# Edits to a minibinder against Oceanotoga thioredoxin

The target was thioredoxin from Oceanotoga, possibly a single domain of it.

Target sequence: MNLKYFISENCGVCHAMEPKIKKIAEELKINFEVFEISKNKEISGQLLIFTVPVLILFNDNLEIKRWVRNFSMIELKKYLIDYKSYFI

Starting binder sequence: GLRLVKEARLTKPDLDLTAKVYEDDDGNYILVIEELVVRRNGVTITVRNEEYPVKAKQRPETIIVAKTEELTVEFTLGVVNGEVKIAVVILPN

Backbone model:
Amino acid sequence: MNLKYFISENCGVCHAMEPKIKKIAEELKINFEVFEISKNKEISGQLLIFTVPVLILFNDNLEIKRWVRNFSMIELKKYLIDYKSYFI
Amino acid sequence: GLRLVKEARLTKPDLDLTAKVYEDDDGNYILVIEELVVRRNGVTITVRNEEYPVKAKQRPETIIVAKTEELTVEFTLGVVNGEVKIAVVILPN
Repeated sequence: MNLKYFISENCGVCHAMEPKIKKIAEELKINFEVFEISKNKEISGQLLIFTVPVLILFNDNLEIKRWVRNFSMIELKKYLIDYKSYFI
Repeated sequence: GLRLVKEARLTKPDLDLTAKVYEDDDGNYILVIEELVVRRNGVTITVRNEEYPVKAKQRPETIIVAKTEELTVEFTLGVVNGEVKIAVVILPN
């Protein structure tokens, strides 16, 4: 299970949210990667990243959920703690 | 015509699932839930013999197959490396 976080360098909201998301990922022992979209055009294009920030939860390369722009840290943490999933 | 592209059977203490995915001639999918029983937090949810159109062409698509006051059950269908994959996600409300 891993989180991929898509940003741009000029995105103040992206930079403000990044340390909060990183802390949640560390507490829950979830892998966390950050992608600057201009430097990662292939993956950003394949995932249809048209605005920033975007945070995506993956399991075995299947996107399960994404959060776009200004999303709640409380709701994010609740989702990551409370969801139960099965993969087929 | 419809082509069967995935069969799913899963039995866990909190989940019984029998489902199939078909692909039509336009590359759209139909998710058929023959049986879904979710048992969590003292709540039992049952879905039987329901069909859901799913496109999932450019990205995985998530559909809500059951929602009560206490639980939401979602199916995400996507194609990974040419194969149909399903995630079943149970969320407390």

Nothing was measured in a lab; every structure and effect described here was predicted computationally.

## The target helix at Lys78 to Asp82

The first mutant combined R9E, R40K and P92K, and computed binding went up. Binder Pro92, at the end of strand 7, had rested against target Asp82, whereas Lys92 made backbone hydrogen bonds to target Lys78 and Asp82. Proline lacks an amide hydrogen and restricts the chain, so replacing it may have allowed these bonds.

Binder Lys40 lay against target Tyr86, without the like-charge approach that Arg40 had made to target Lys84. Position 9 had no stable contact in either form. The edits could not be credited separately, and all three entered the baseline, the best design so far.

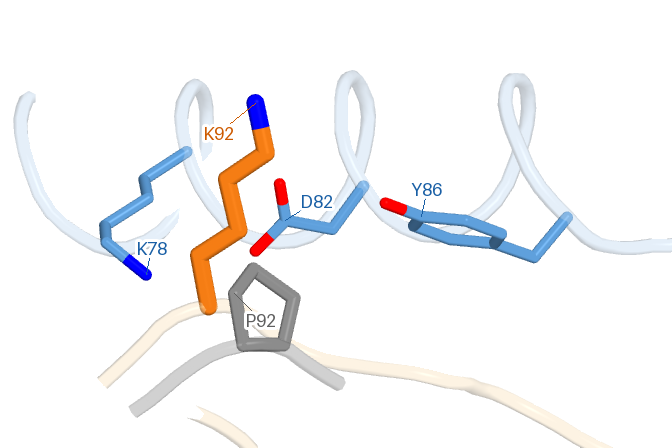
P92K near target Lys78, Asp82 and Tyr86, with the old side chain in gray, the new one in orange and target residues in blue. Each close-up shows one of several predicted models, with close polar atoms joined by dashes; a bond that most other predictions lack is treated as absent in the text.

E74W produced a large predicted loss. Binder Glu74 in strand 6 had only grazed target Tyr79, and the tryptophan packed against that ring. However, binder Lys85 lost its hydrogen bond to the backbone of target Asp60, and binder Lys92 its bond to Asp82. Making room for the indole may have shifted the binder. The edit was dropped.

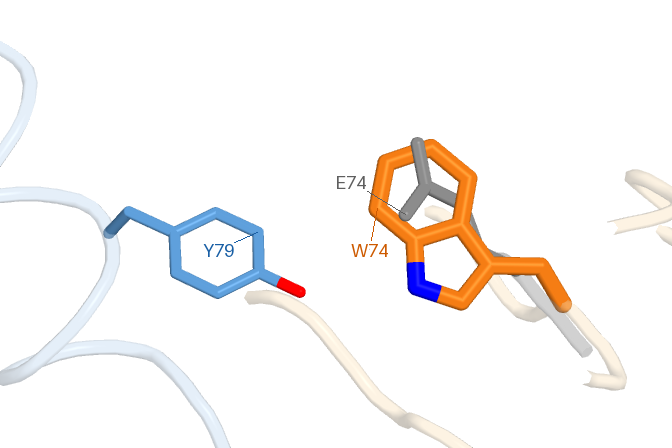
E74W beside target Tyr79.

## The binder loop near target Leu48

With Q58N, computed binding stayed about the same. The edit shortened an amide side chain in a binder loop by one methylene, and both versions made only marginal contact with target Leu48. Little seemed to depend on the difference in reach, and the baseline kept Gln58.

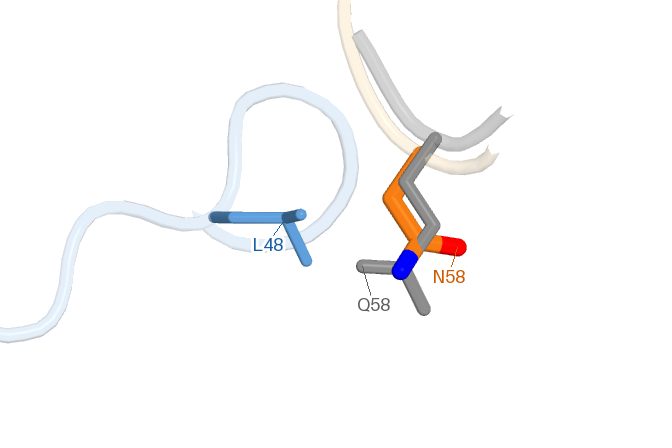
Q58N beside target Leu48.

## Strand 7 and its neighbours

K40G, V88I and V89G together gave no clear predicted change. Binder Gly40 gave up the contact with target Tyr86, and Gly89 only brushed target Tyr83, where valine had packed. Binder Ile88 lay against the target's own Ile88 and formed a backbone hydrogen bond with Tyr86. Binder strand 1 also gained packing, while Lys85 and Lys92 lost hydrogen bonds. These shifts may have cancelled out, and none of the edits was kept.

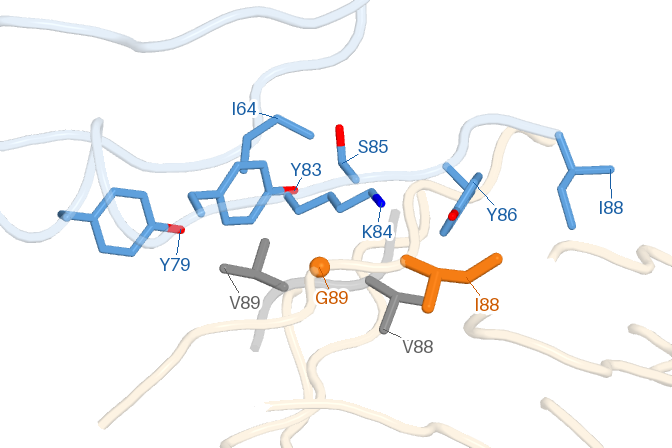
V88I and V89G among target Ile64, Tyr79, Tyr83 to Tyr86, and Ile88.

Pairing E74Q with V89L was expected to reduce affinity sharply. Binder position 74 remained at the fringe of target Tyr79, while Leu89 reached target Ile64 as well as Tyr83. Binder Lys40 and Ile90 came away from target Tyr86, and Lys85 lost its bond to target Asp60, although strand 1 gained contacts with target Ile88. The larger leucine may have unsettled the paired strands, but its effect was not isolated. The baseline stood.

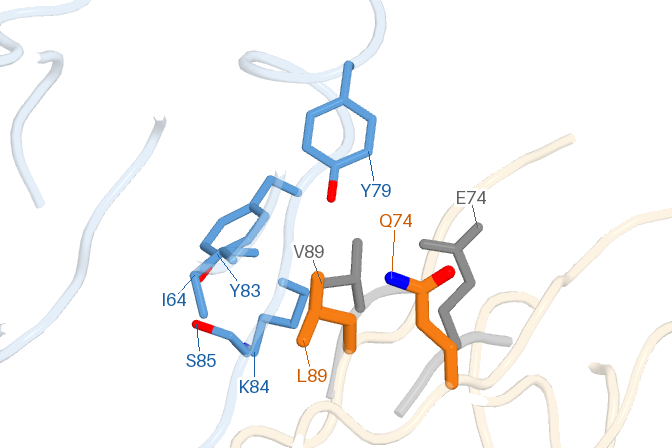
V89L and E74Q with target Ile64, Tyr79, Tyr83, Lys84 and Ser85.

## Target Asp60 and Glu63

The mutant carrying R59W and K85R sent computed binding steeply down. Binder Arg59 had formed a salt bridge with target Glu63 while lying along Leu48 and Arg66. Tryptophan packed against target Leu47 and Leu48 and removed the like-charge approach to Arg66, but could not keep the bridge. Binder Arg85 retained its hydrogen bond to target Asp60 and added a salt bridge there. This made the lost Glu63 pairing a plausible, though unproven, cause. Neither edit was retained.

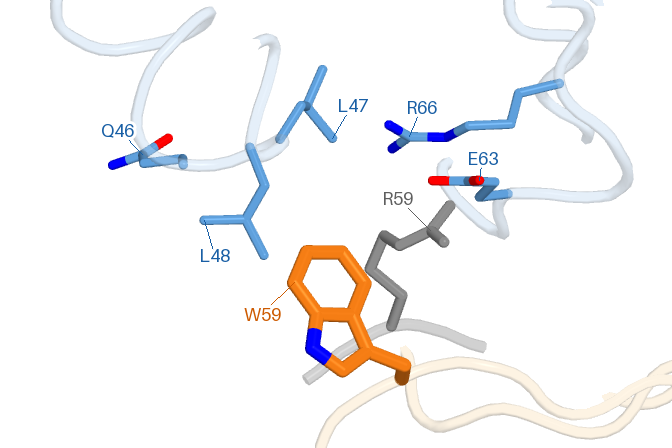
R59W with target Gln46, Leu47, Leu48, Glu63 and Arg66.

## Around target Tyr79 and Tyr86

D14P with L91A brought a large predicted loss and was discarded. Proline in the binder loop still contacted target Tyr86, as the aspartate had. On strand 7, binder Leu91 had covered target Tyr79 and Asp82, whereas alanine scarcely reached Asp82. Lost hydrophobic packing was the more visible explanation, although proline could also have strained the loop.

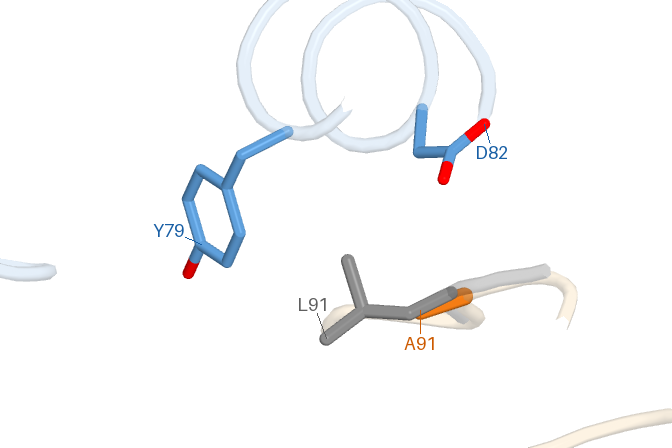
L91A opposite target Tyr79 and Asp82.

K12Y was expected to leave affinity essentially unchanged. Binder Lys12 in strand 1 had been in glancing contact with target Ile88, and the tyrosine settled against target Tyr86. Binder Asp14 gained a salt bridge with target Lys84, but binder Lys40 left Tyr86 and Lys92 lost its bond to target Asp82. The ring apparently redistributed contacts without net benefit, and it was not adopted.

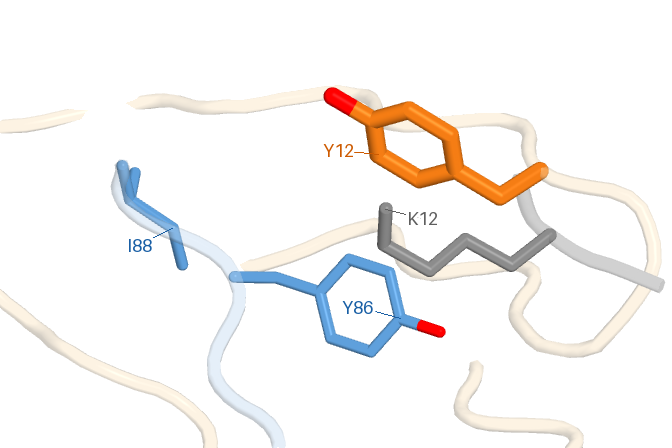
K12Y near target Tyr86 and Ile88.

For D14L, computed binding held roughly level. Binder Asp14 had packed against target Tyr86, while leucine hardly met the ring, and binder Lys92 lost its bond to target Asp82. A negative charge at position 14 therefore seemed dispensable in this baseline, and a hydrophobic replacement offered no advantage. Asp14 stayed.

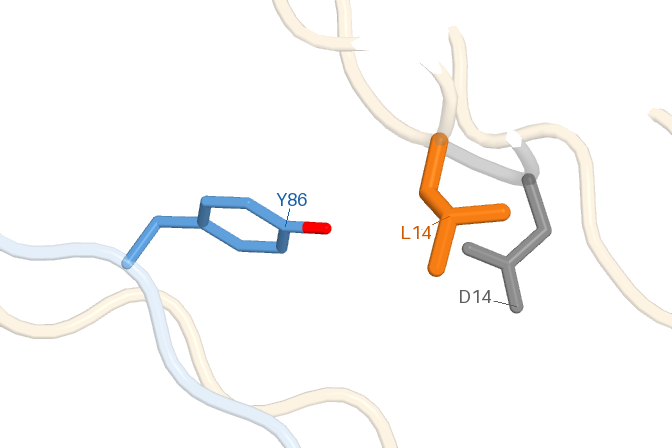
D14L beside target Tyr86.

## Across the binder's strands

V80L, V89E and L91G in combination caused a large predicted loss. The binder could not be placed reliably on the target, so the new contacts were unknown. In the baseline, binder Val80 had contacted target Asn61 and Leu62, Val89 had met Tyr83, and Leu91 had met Tyr79 and Asp82. Adding bulk, introducing a charge and removing a side chain at these sites probably disrupted too much packing at once. The mutant was set aside.

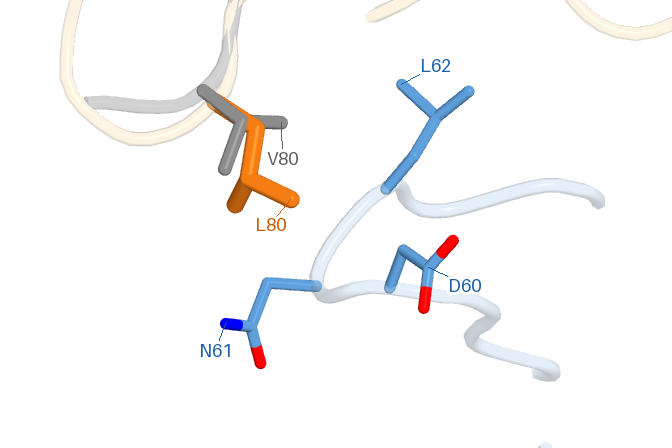
V80L superimposed on the earlier design's pose, with target Asp60, Asn61 and Leu62.

The V32E and E50K mutant was expected to enhance affinity. These binder positions, in strands 3 and 4, had no persistent target contact before or after. Elsewhere, binder Lys6 and Ala8 gained packing against target Ile88, and Lys12 against Tyr86, while binder Lys40 left Tyr86 and Lys92 lost its bond to target Asp82. The contacts did not clearly explain the gain, which may have acted through the binder's fold. Both edits joined the baseline.

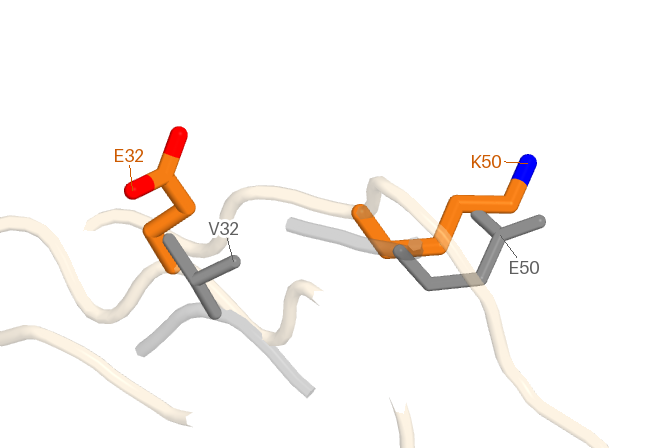
V32E and E50K, with no target residue near enough to be drawn.

After P60N and A87L, computed binding fell far below the baseline, and no dependable pose emerged. Binder Pro60 had sat against target Leu62 and Glu63, and binder Ala87 against target Phe87. Asparagine may have loosened the loop carrying binder Arg59, or leucine may have crowded a site suited to a methyl group. Neither edit was carried forward.

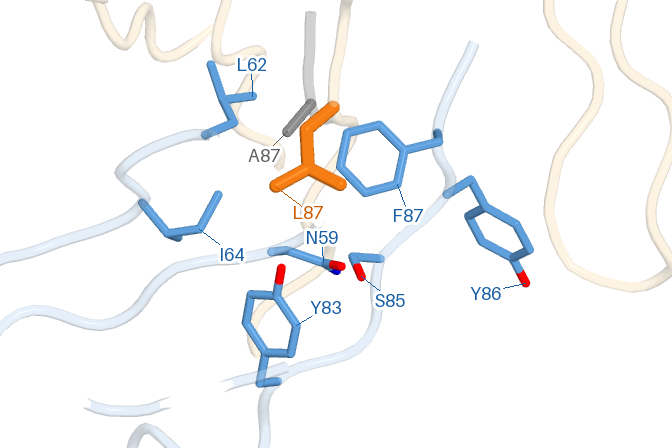
A87L among target Asn59, Leu62, Ile64, Tyr83, Ser85, Tyr86 and Phe87.

L91F plus N93D was expected to reduce affinity greatly. Binder Leu91 had contacted both target Tyr79 and Tyr83 in this baseline, but phenylalanine kept only Tyr79. Binder Asp93, like the asparagine, merely skimmed target Lys78 and formed no salt bridge. Binder Leu10 and Leu17 also lost their packing against target Ile88. The rigid ring may have fitted the tyrosines less well than leucine, though N93D could have contributed. The baseline was unchanged.

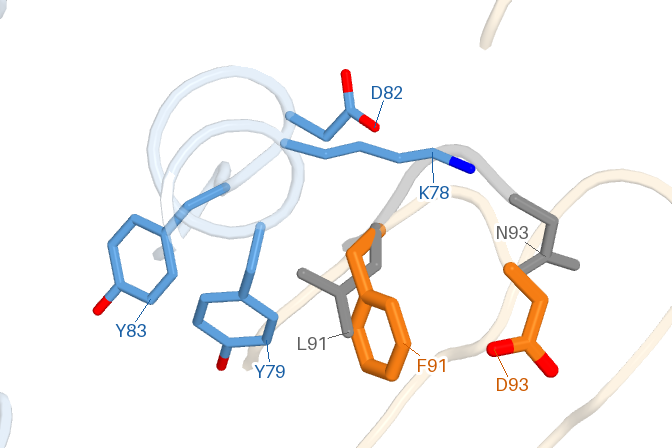
L91F and N93D with target Lys78, Tyr79, Asp82 and Tyr83.

## Strand 6 against target Leu62

T76V gave a predicted gain and became part of the baseline. Both threonine and valine at this binder position packed against target Leu62, and the only added contact was a hydrogen bond from binder Lys6 to the backbone of target Ile88. Valine has nearly the shape of threonine, with a methyl in place of the hydroxyl, so it probably matched the nonpolar leucine better without needing more room.

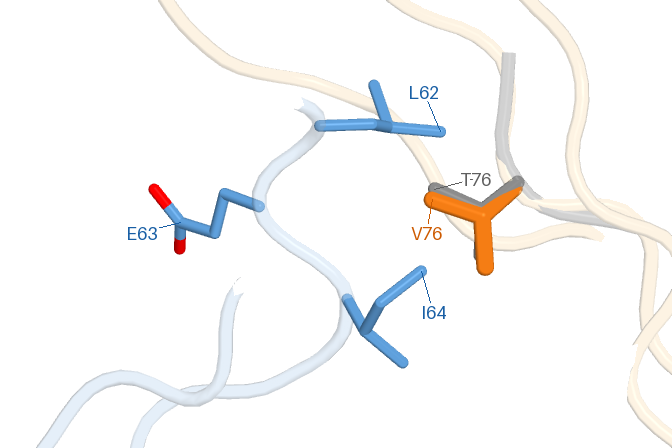
T76V facing target Leu62, Glu63 and Ile64.

At the same position, V76I moved computed binding down. Isoleucine kept target Leu62 and reached Ile64, and binder Lys92 gained a backbone hydrogen bond to target Lys78, but binder Lys85 no longer lay against target Phe87. Taken with the threonine result, this suggested a site that preferred a nonpolar side chain yet had little space for an extra carbon. Val76 was retained.

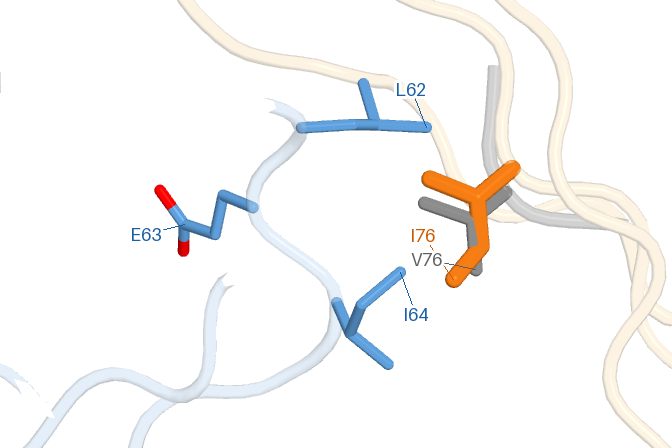
V76I facing target Leu62, Glu63 and Ile64.

## Strand 7 and the flanking loops

Q58L combined with K92P led to a large predicted loss. The pose was too uncertain for new contacts to be assigned. Binder Gln58 had packed against target Leu48, and binder Lys92 against target Asp82. Restoring proline reversed part of the first gain, consistent with a preference for a less constrained backbone there, but the leucine could not be excluded as a cause. Both edits were dropped.

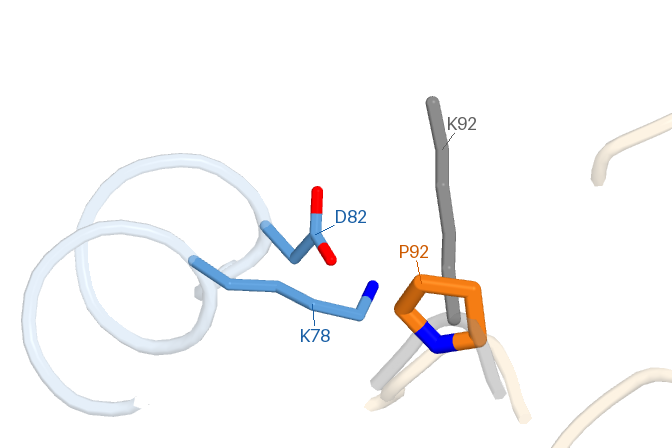
K92P superimposed on the earlier design's pose, with target Lys78 and Asp82.

With L10F, D14Y and A87L, computed binding went down sharply. Binder Phe10 kept the contacts with target Tyr86 and Ile88. Binder Tyr14 still touched Tyr86 but lacked the aspartate's hydrogen bond to it and the salt bridge to target Lys84. Binder Leu87 pressed against target Ile64, Ser85 and Tyr86 as well as Phe87, while binder Lys85 lost its bond to target Asp60. Both mutants containing A87L fared badly, which suggested crowding, although neither isolated it. The baseline was kept.

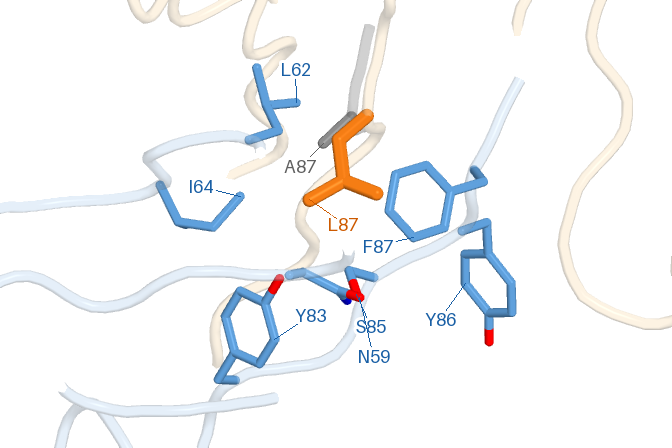
A87L with target Asn59, Leu62, Ile64, Tyr83, Ser85, Tyr86 and Phe87.

## The whole interface

The best design carried R9E, V32E, R40K, E50K, T76V and P92K. Its computed binding was far above that of the starting binder, and its interface was predicted with confidence.

Final binder sequence: GLRLVKEAELTKPDLDLTAKVYEDDDGNYILEIEELVVRKNGVTITVRNKEYPVKAKQRPETIIVAKTEELTVEFVLGVVNGEVKIAVVILKN

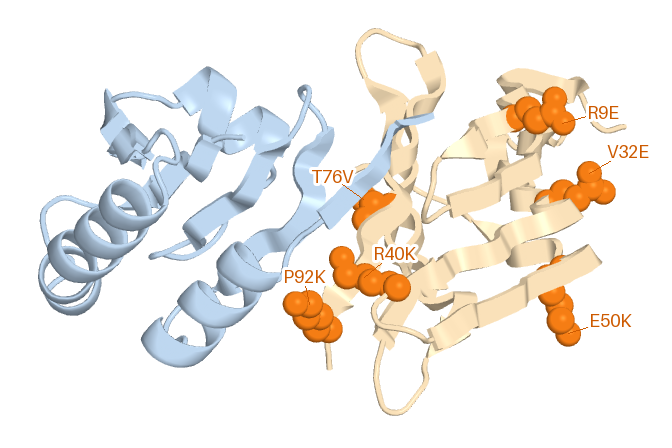
The final complex, with the target in pale blue, the binder in pale orange and side chains that differ from the start as orange spheres.

The predictions favored a binder built around strand pairing, with binder Ile86, Val88 and Ile90 bonded backbone to backbone with target Ile88, Tyr86 and Lys84. Along that strand, the preferred designs had a small Ala87 against target Phe87, Val89 against Tyr83, Leu91 against Tyr79, and lysine rather than proline at 92, although all of these preferences came from combined edits. The clearest single preference was for a compact, nonpolar valine at binder position 76 against target Leu62.

Around this core, binder Arg59 and Lys85 supplied positive charges for target Glu63 and Asp60, while binder strands 1 and 2 covered target Tyr86 and Ile88. Binder positions 12, 14 and 58 each tolerated a substitution without predicted benefit. The predictions argued against extra bulk at binder positions 74 and 76 and, less directly, against enlarging 87 or 89 or replacing Arg59, Pro60 or Leu91. On this target, a larger side chain that touched more residues often came with weaker computed binding.